# Editing a minibinder against a UbiC transcription regulator-associated domain

The target was a UbiC transcription regulator-associated domain-containing protein from Actinomycetes.

Target sequence: MEVREGAAPESVARVLDLGEGESAWIRSRRFVLDGKPVLLSTSYLPASLVAGSAITQQDTGPGGTYARLAELGHKPVHFREEIRSRMPLPEEASRLSLPAGTPVMLVCRTAYAEEGRAVEVNEMVLDAAAYVLEYDFDA

Starting binder sequence: SGGIQKIWKDPVYISAKSLEDVGERLLDLIYELTGVDSSDVKSVDYEVLSERDSPKGNKIYVLRITVKLKNGNVKIVQVTAEVKFIN

Backbone model:
């Protein structure tokens, strides 16, 4: 787990409604199963929202980031996911050990608190050859 | 009825003591993929949908993992895992 305060990408800053130059806490993790990397996950949280909380630390405590947001009065109650695909960036291909020509699937999840405020953006990079996203719903 | 199930096409390799241990090694990843906070979980159920032998002598399982939340919502993930049992 890597944790730092810094600038969010422009698209993320817009979703989080960050002011010009306002920073975010950035939490990045690479998931590995028996030596095989399977997911890159990066979460962005408005720095003003989470200041002084365990979200700024390596270990967020029991229940993780969403439990800490709830304690701050910003419990996520609604999620929106956007799914895209593209060819990986060189860093993504390296960190996920992707064969040449392997596309990635990008899942970007925004968490909303009760009042409709976006409190976290979670960007996930998946090996598109390894995952299937399936919808099962009534007509 | 509106959620995305995230399913692996290729087997993930897992060294584990038991099928319960396979599930435990996957939970952190599953929670991340489905947007689940572990403190909101009521129960997790594991179901073996199929089982076969691999050429390497391991077992390949198709698992359905059902995460039931305290608020009644349910997240379902299907995983194909090639398991090397240890100890």
């Amino acid at each position: 787990m890597e944790v730092r305060e810094g600038a969010a990408p422009e698209s993320v800053a817009r979703v989080l409604d960050l002011g010009e130059g306002e920073s975010a806490w950035i939490r990045s993790r690479r998931f590995v199963l028996d030596g095989k990397p399977v997911l890159l996950s990066t979460s962005y949280l408005p720095a003003s929202l989470v200041a002084g909380s365990a979200i700024t630390q390596q270990d967020t405590g029991p229940g993780g980031t969403y439990a800490r947001l709830a304690e701050l009065g910003h419990k996520p109650v609604h999620f929106r996911e956007e799914i895209r695909s593209r060819m990986p960036l060189p860093e993504e291909a390296s960190r996920l050990s992707l064969p040449a020509g392997t596309p990635v699937m990008l899942v970007c999840r925004t968490a909303y608190a009760e009042e409709g405020r976006a409190v976290e953006v979670n960007e996930m990079v998946l090996d598109a050859a390894a995952y299937v996203l399936e919808y099962d719903f009534d007509a | 009825s509106g959620g995305i199930q995230k399913i692996w096409k290729d087997p993930v390799y897992i060294s584990a003591k038991s099928l319960e241990d396979v599930g435990e090694r996957l939970l952190d990843l599953i929670y991340e993929l489905t947007g689940v906070d572990s403190s909101d979980v009521k129960s997790v159920d594991y179901e073996v949908l199929s089982e076969r032998d691999s050429p390497k002598g391991n077992k390949i399982y198709v698992l359905r993992i059902t995460v039931k939340l305290k608020n009644g919502n349910v997240k379902i993930v299907q995983v194909t895992a090639e398991v090397k049992f240890i100890n």

All structures and binding changes here were computed, and none was measured.

## Step 1: p.Gly23Val

The predicted outcome of p.Gly23Val for engagement of the target was an improvement over the starting binder. Neither residue made steady target contact from this helix position, and binder Ile7 lost its packing against target Val132, so the contacts did not explain the gain. Replacing a flexible glycine may have steadied the binder's fold. This variant became the reference, the design on which further edits were made and judged.

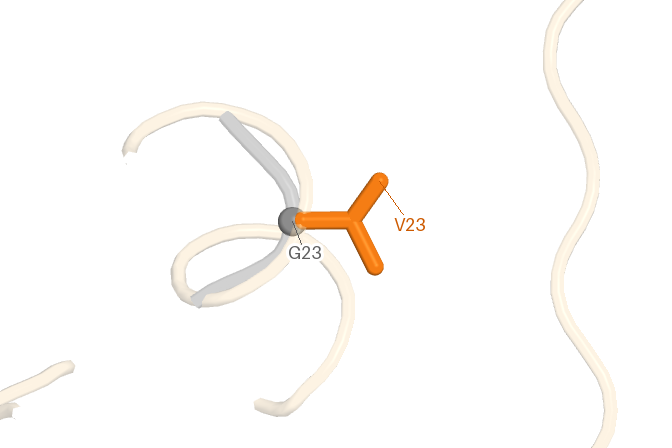
The p.Gly23Val site, with the old residue in gray and the new in orange; target residues, blue in close-ups, are too distant to appear here. Here and below, any dashes link polar atoms that lie close in one sampled model; the text goes by what most predictions agree on, which may be fewer bonds.

## Step 2: p.Glu32Lys

In the model, p.Glu32Lys appeared to impair binding. Glu32, in the binder's helix, lay against target Phe31, Leu39 and Ser41, hydrogen bonding to Ser41 and, through its backbone, to Arg109. Lysine kept those bonds and reached target Asn122 and Met124, while binder Leu33 lost contact with target Leu39. A positive charge may have been unwelcome near target Arg109. The edit was dropped.

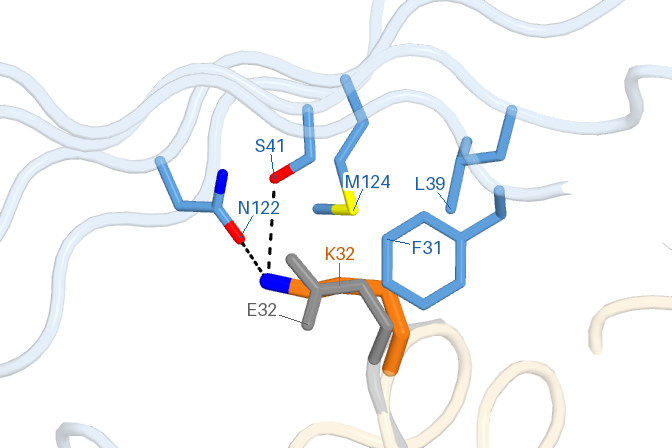
The p.Glu32Lys edit among target Phe31, Leu39, Ser41, Asn122 and Met124.

## Step 3: p.Gly3Ile

Under the p.Gly3Ile variant, interaction with the target was predicted to be essentially unaffected. The glycine, in the binder's opening loop, only grazed target Glu134, Tyr135 and Asp136. Isoleucine formed a main-chain hydrogen bond with Asp136, but tethering this end apparently added little, and the reference stood.

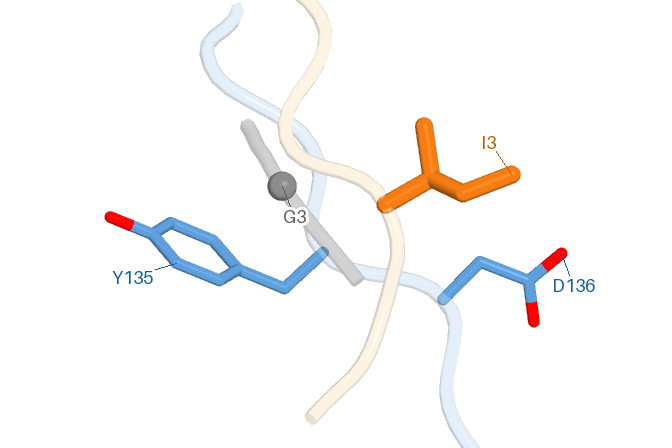
The p.Gly3Ile edit beside target Tyr135 and Asp136.

## Step 4: p.Ile4Tyr/p.Asp37Tyr

When p.Ile4Tyr/p.Asp37Tyr was made in the binder's loops, predicted binding went down. Tyr4 retained isoleucine's contact with target Tyr135, added Ile83 and hydrogen bonded to Glu81. Binder Tyr37 still touched target Tyr66, but lost aspartate's contact with Gly63 and its hydrogen bond to the Ala67 backbone.

A small carboxylate suits the exposed backbone amides near the start of a helix, so losing Asp37 was a plausible cause, although neither edit was tested alone. Both were discarded.

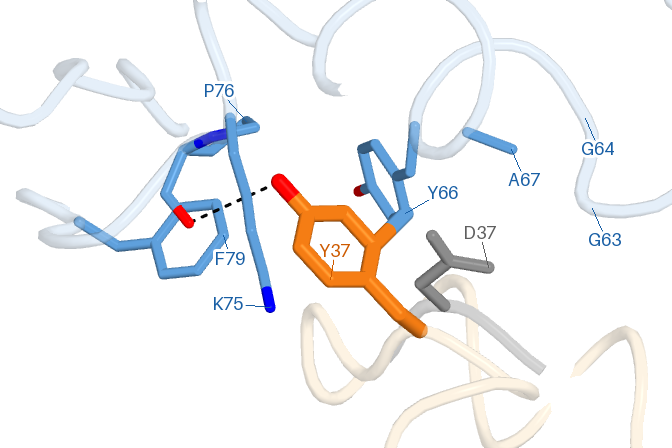
The p.Asp37Tyr edit with nearby target residues, including Gly63, Tyr66, Ala67 and Lys75.

## Step 5: p.Lys9Val/p.Gly35Glu

The p.Lys9Val/p.Gly35Glu variant lost predicted affinity. In the binder's strand, Val9 preserved lysine's main-chain bond with target Ala130 and added packing against Val132. In the loop, binder Gly35 had only skimmed target Tyr66, Phe79 and Arg109, whereas glutamate pressed against Phe79 and formed a salt bridge with Arg109.

Meanwhile, binder Asp37 lost its bond to target Ala67. Fitting a charged side chain here may have cost more than the salt bridge repaid, but the valine could also have contributed. The reference was retained.

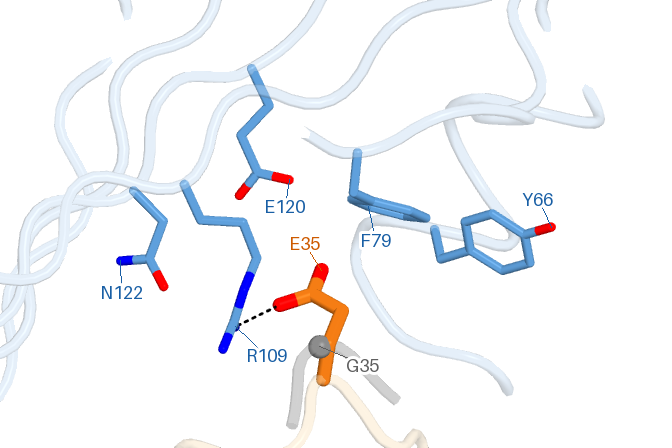
The p.Gly35Glu edit with target Tyr66, Phe79, Arg109, Glu120 and Asn122.

## Step 6: p.Ile4Ala/p.Ile7Glu

Under p.Ile4Ala/p.Ile7Glu, the computed affinity moved sharply downward. Binder Ala4 still met target Tyr135, though alanine offers less hydrophobic surface. In the binder's strand, Glu7 kept the main-chain bond with target Val132 but put a negative charge beside target Glu134, where isoleucine had rested. Repulsion, reduced packing or both could have been responsible, and the pair was rejected.

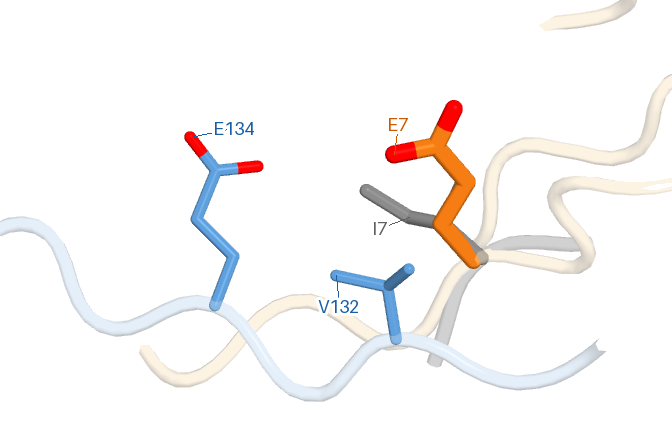
The p.Ile7Glu edit opposite target Val132 and Glu134.

## Step 7: p.Lys9Arg

The modelled outcome of p.Lys9Arg was no real change in engagement. Arginine conserved the positive charge and the main-chain bond with target Ala130, adding a hydrogen bond to the Ala129 backbone and contact with Val132. These additions brought no evident benefit, so the binder kept Lys9.

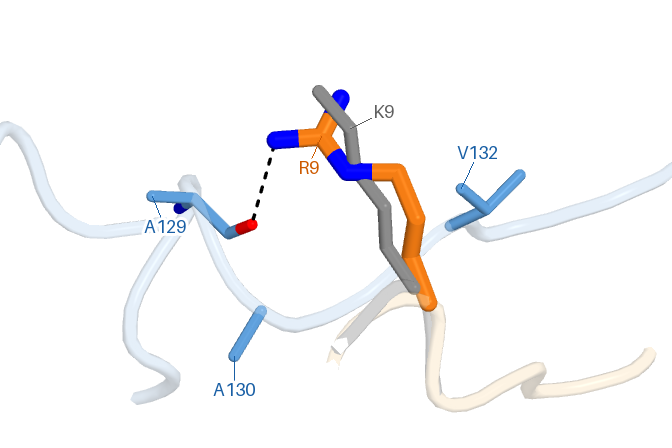
The p.Lys9Arg edit near target Ala129, Ala130 and Val132.

## Step 8: p.Lys9Ile/p.Glu32Gln

The p.Lys9Ile/p.Glu32Gln pair appeared to have little effect on predicted binding. Binder position 9 exchanged its bond with target Ala130 for packing against Tyr131, while binder Lys6 and Trp8 gained main-chain bonds with target Glu134 and Val132, suggesting a realigned strand.

Binder Gln32 kept glutamate's hydrogen bonds and reached target Asn122 and Met124, just as lysine had. That hinted that lysine's charge had been the trouble in step 2, although the paired edits here could have offset each other. Neither was kept.

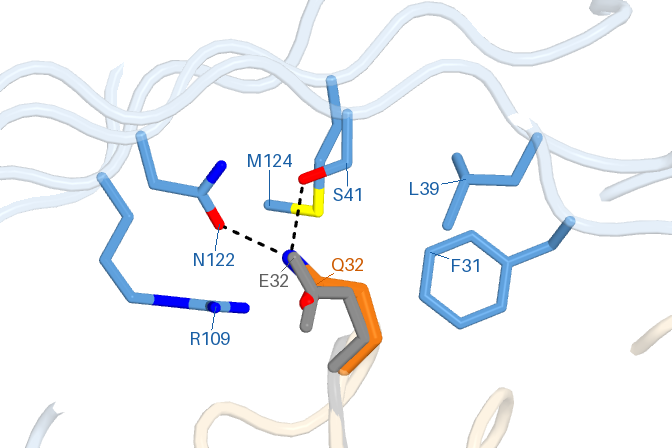
The p.Glu32Gln edit among target Phe31, Leu39, Ser41, Arg109, Asn122 and Met124.

## Step 9: p.Gln5Leu/p.Gly35Asn

With p.Gln5Leu/p.Gly35Asn, the modelled interaction was neither favoured nor disfavoured. In the binder's strand, Leu5 gave up glutamine's packing and main-chain bond with target Glu134 and leaned on Leu133. Binder Lys6 gained a salt bridge to target Glu134, and binder Trp8 a main-chain bond with target Ala130.

Unlike glycine, binder Asn35 hydrogen bonded to target Tyr66 and Arg109 and sat firmly against Phe79. However, binder Asp37 lost its hold on target Tyr66 and Ala67. As in step 5, a side chain at position 35 seemed to compete with Asp37. The reference stayed the same.

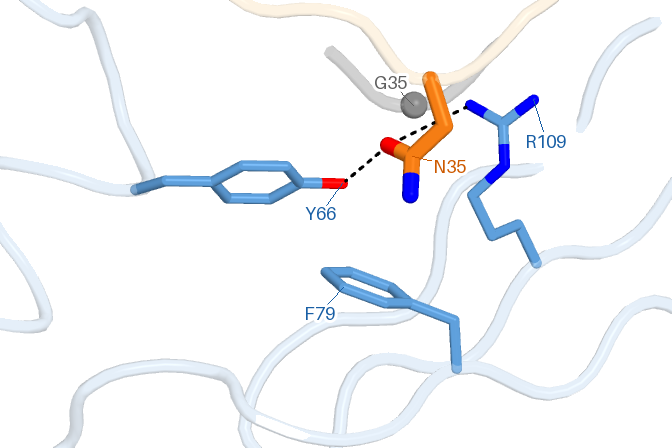
The p.Gly35Asn edit beside target Tyr66, Phe79 and Arg109.

## Step 10: p.Glu32Tyr

When p.Glu32Tyr was introduced, predicted binding fell steeply. Tyrosine retained glutamate's contacts, added packing against target Asn122 and Met124, and hydrogen bonded to Asn122, so the contacts alone did not account for the loss. The rigid ring was perhaps too bulky for a site that accommodated glutamate and glutamine. The binder kept Glu32.

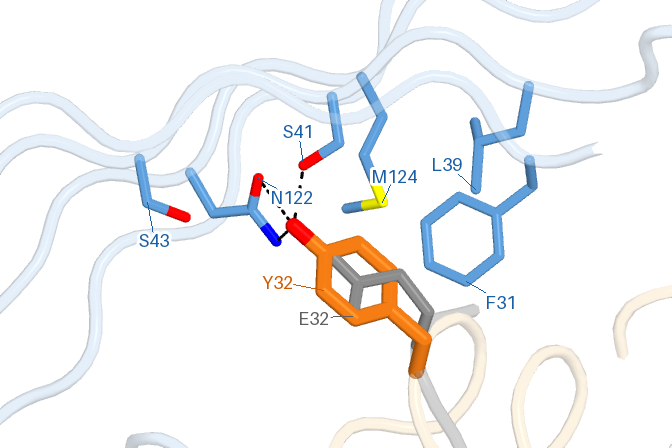
The p.Glu32Tyr edit among target Phe31, Leu39, Ser41, Ser43, Asn122 and Met124.

## Step 11: p.Gln5Ser

The p.Gln5Ser variant roughly kept its predicted affinity. Glutamine's packing and main-chain bond with target Glu134 disappeared, and serine only brushed Val132 and Leu133. Together with the leucine variant, this suggested that binder position 5 was undemanding. The edit was not carried forward.

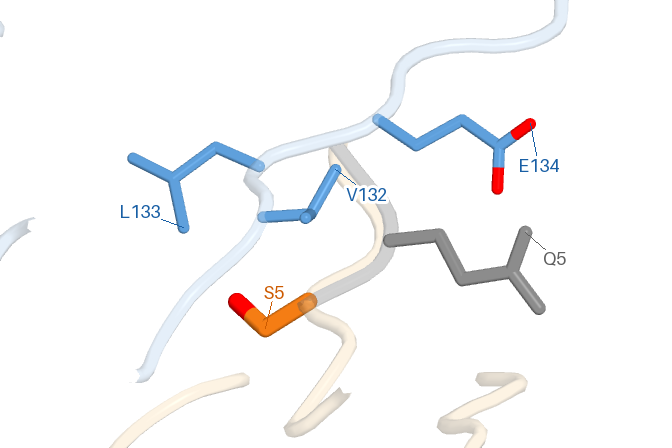
The p.Gln5Ser edit alongside target Val132, Leu133 and Glu134.

## Step 12: p.Gly2Ala/p.Ile14Tyr

Under p.Gly2Ala/p.Ile14Tyr, the expected affinity hardly moved. In the binder's opening loop, Ala2 rested against target Phe137, where glycine had just grazed Asp136. In the strand, binder Ile14 had been at the fringe of target Asp34, and tyrosine made only glancing contact with Leu33 and Asp34. Binder Trp8 also picked up target Lys36 and Val38. Both edited positions seemed peripheral, and neither edit was adopted.

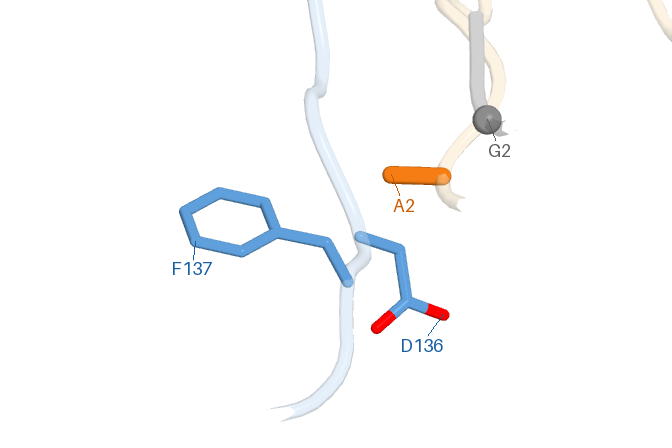
The p.Gly2Ala edit near target Asp136 and Phe137.

## Step 13: p.Leu33Tyr

The predicted outcome of p.Leu33Tyr was a large loss of engagement. Leu33, in the binder's helix, nestled against target Leu39 and hydrogen bonded through its backbone to Arg109. Tyrosine kept both interactions and reached target Leu126, while binder Asp10 came close to the like-charged target Asp127.

A larger ring with a polar hydroxyl probably fitted this hydrophobic patch poorly, and the repulsion may have added to the cost. Leucine stayed in the reference.

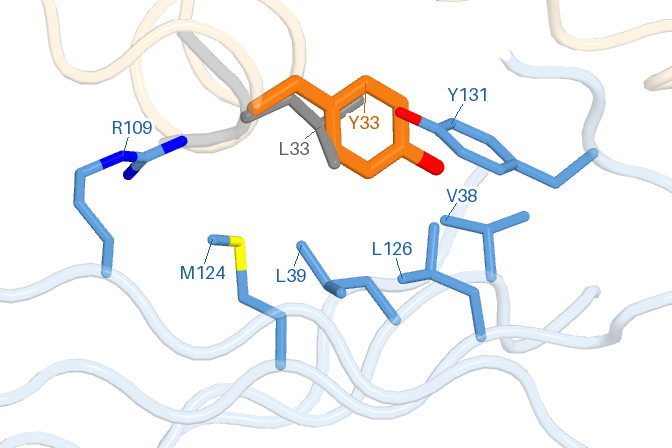
The p.Leu33Tyr edit among target Val38, Leu39, Arg109, Met124, Leu126 and Tyr131.

## Step 14: p.Ile14Val

The p.Ile14Val edit appeared to have no appreciable effect on modelled binding. Both side chains scarcely reached target Asp34, so trimming one removed little from the interface. This agreed with the tolerance of tyrosine at the same position, and the binder kept Ile14.

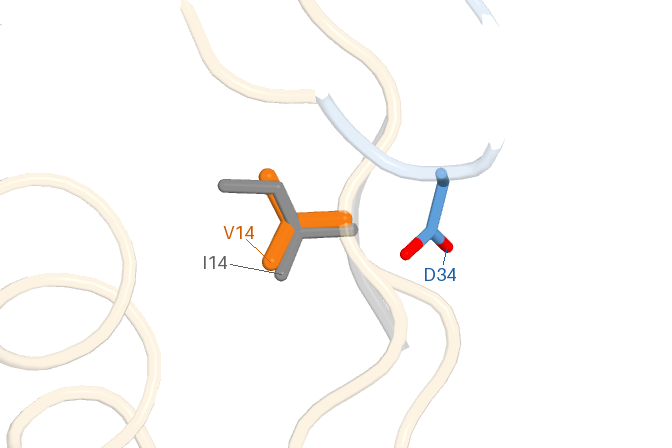
The p.Ile14Val edit near target Asp34.

## Step 15: p.Asp10Phe/p.Tyr13Asp

Under the p.Asp10Phe/p.Tyr13Asp variant, interaction with the target was predicted to be favoured. In the binder's strand, Asp10 had hardly reached target Ala129 and Ala130, whereas phenylalanine settled against Tyr131. Binder position 13 remained marginal, near target Asp34.

The strand pairing also shifted by two residues: binder Gln5, Ile7 and Lys9 now made main-chain bonds with target Asp136, Glu134 and Val132, respectively. Binder Ile4 gained contact with target Phe137 and binder Lys6 with target Tyr135, although binder Leu33 lost target Leu39. Aromatic packing may have encouraged this arrangement, but the edits were not separated. Both joined p.Gly23Val in the new reference.

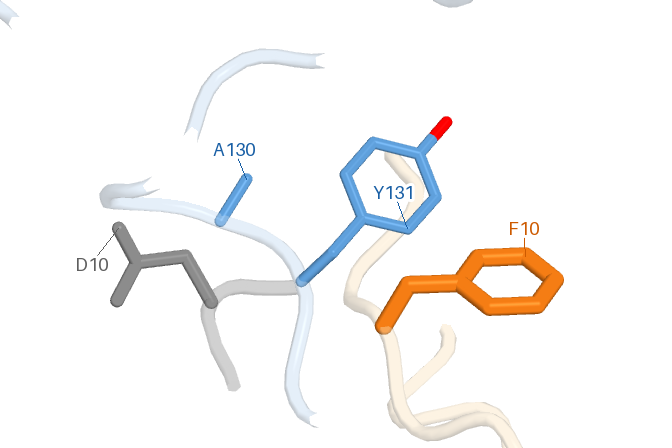
The p.Asp10Phe edit beside target Ala130 and Tyr131, with the old binder laid onto the new pose.

## Step 16: p.Asp28His

When p.Asp28His was made in the new reference, predicted binding stayed about where it was. Asp28, in the binder's helix, had formed a salt bridge with target Arg29, while histidine merely grazed Phe31. Binder Glu32 took over the bridge and binder Leu29 gained contact with target Phe31, which may have compensated. The edit was set aside.

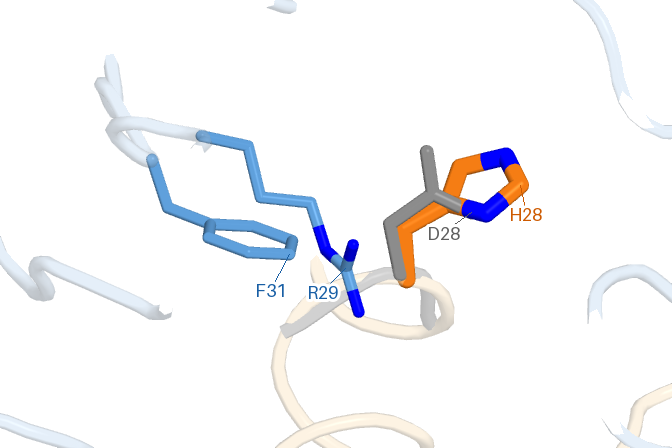
The p.Asp28His edit beside target Arg29 and Phe31.

## Step 17: p.Ile7Tyr/p.Asp28Asn

The p.Ile7Tyr/p.Asp28Asn variant kept about the same computed affinity. Binder Tyr7 preserved the main-chain bond with target Glu134 and also lay against that residue, without the like charge seen in step 6. Binder Lys9 lost its packing against target Val132. Binder Asn28 gave up the salt bridge to target Arg29 and only brushed Phe31, and binder Glu32 again supplied the bridge. Neither edit was retained.

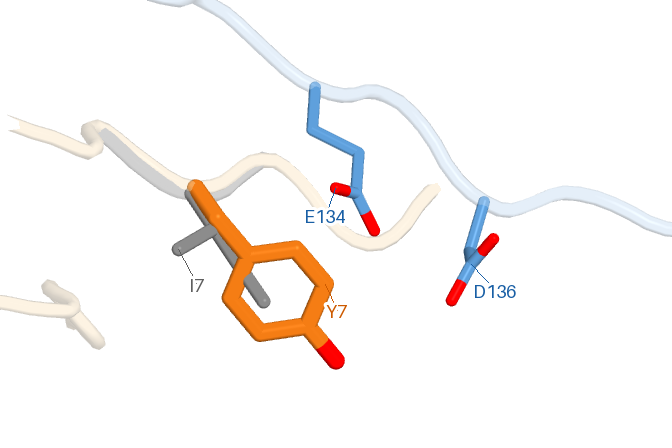
The p.Ile7Tyr edit opposite target Glu134 and Asp136.

## The resulting design and what the target wants

The best design carried p.Gly23Val/p.Asp10Phe/p.Tyr13Asp. Its predicted binding was far better than the starting binder's, and its interface was modelled with confidence.

Final binder sequence: SGGIQKIWKFPVDISAKSLEDVVERLLDLIYELTGVDSSDVKSVDYEVLSERDSPKGNKIYVLRITVKLKNGNVKIVQVTAEVKFIN

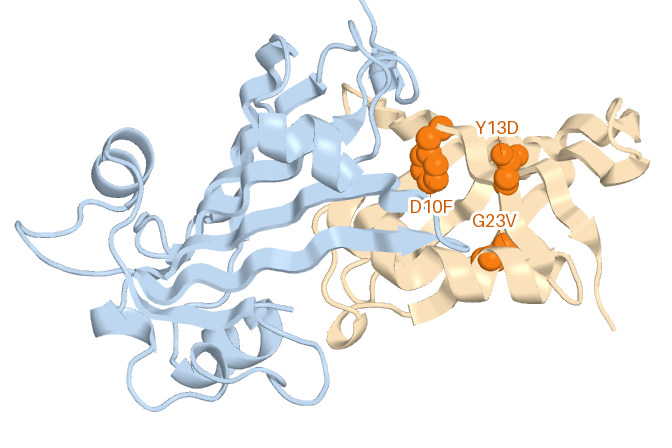
The whole final complex, with the target in pale blue, the binder in pale orange and side chains that differ from the start as orange spheres.

The predictions favoured a binder strand paired with target Val132 to Asp136 through the backbones of positions 5, 7 and 9, which tolerated several side chains. Hydrophobic residues flanked these bonds: binder Ile4 against target Tyr135 and Phe137, binder Trp8 against target Val107, Leu126, Tyr131 and Leu133, and binder Phe10, introduced with Asp13, against target Tyr131. Binder Lys6 and Asp40 made salt bridges with target Glu81 and Lys75, although they, like Trp8, were never edited.

In the binder's helix, the predictions preferred valine to glycine at 23, a slender polar residue at 32 (glutamate, or possibly glutamine) facing target Ser41, and leucine to tyrosine at 33. Binder Leu26 and Leu29, also unedited, covered target Leu33, Val38 and Leu39. The acid at binder position 28 seemed dispensable when Glu32 could reach target Arg29. In the following loop, nothing tried surpassed binder Gly35 with Asp37 bonded to the target backbone at Tyr66 and Ala67.

The clearest things to avoid, by these predictions, were tyrosine at binder position 32 or 33 and lysine at 32. Paired edits also cast doubt on glutamate at 7 or 35 and on replacing Ile4 or Asp37. Extra contacts alone were a poor guide, since several variants gained them while losing predicted affinity.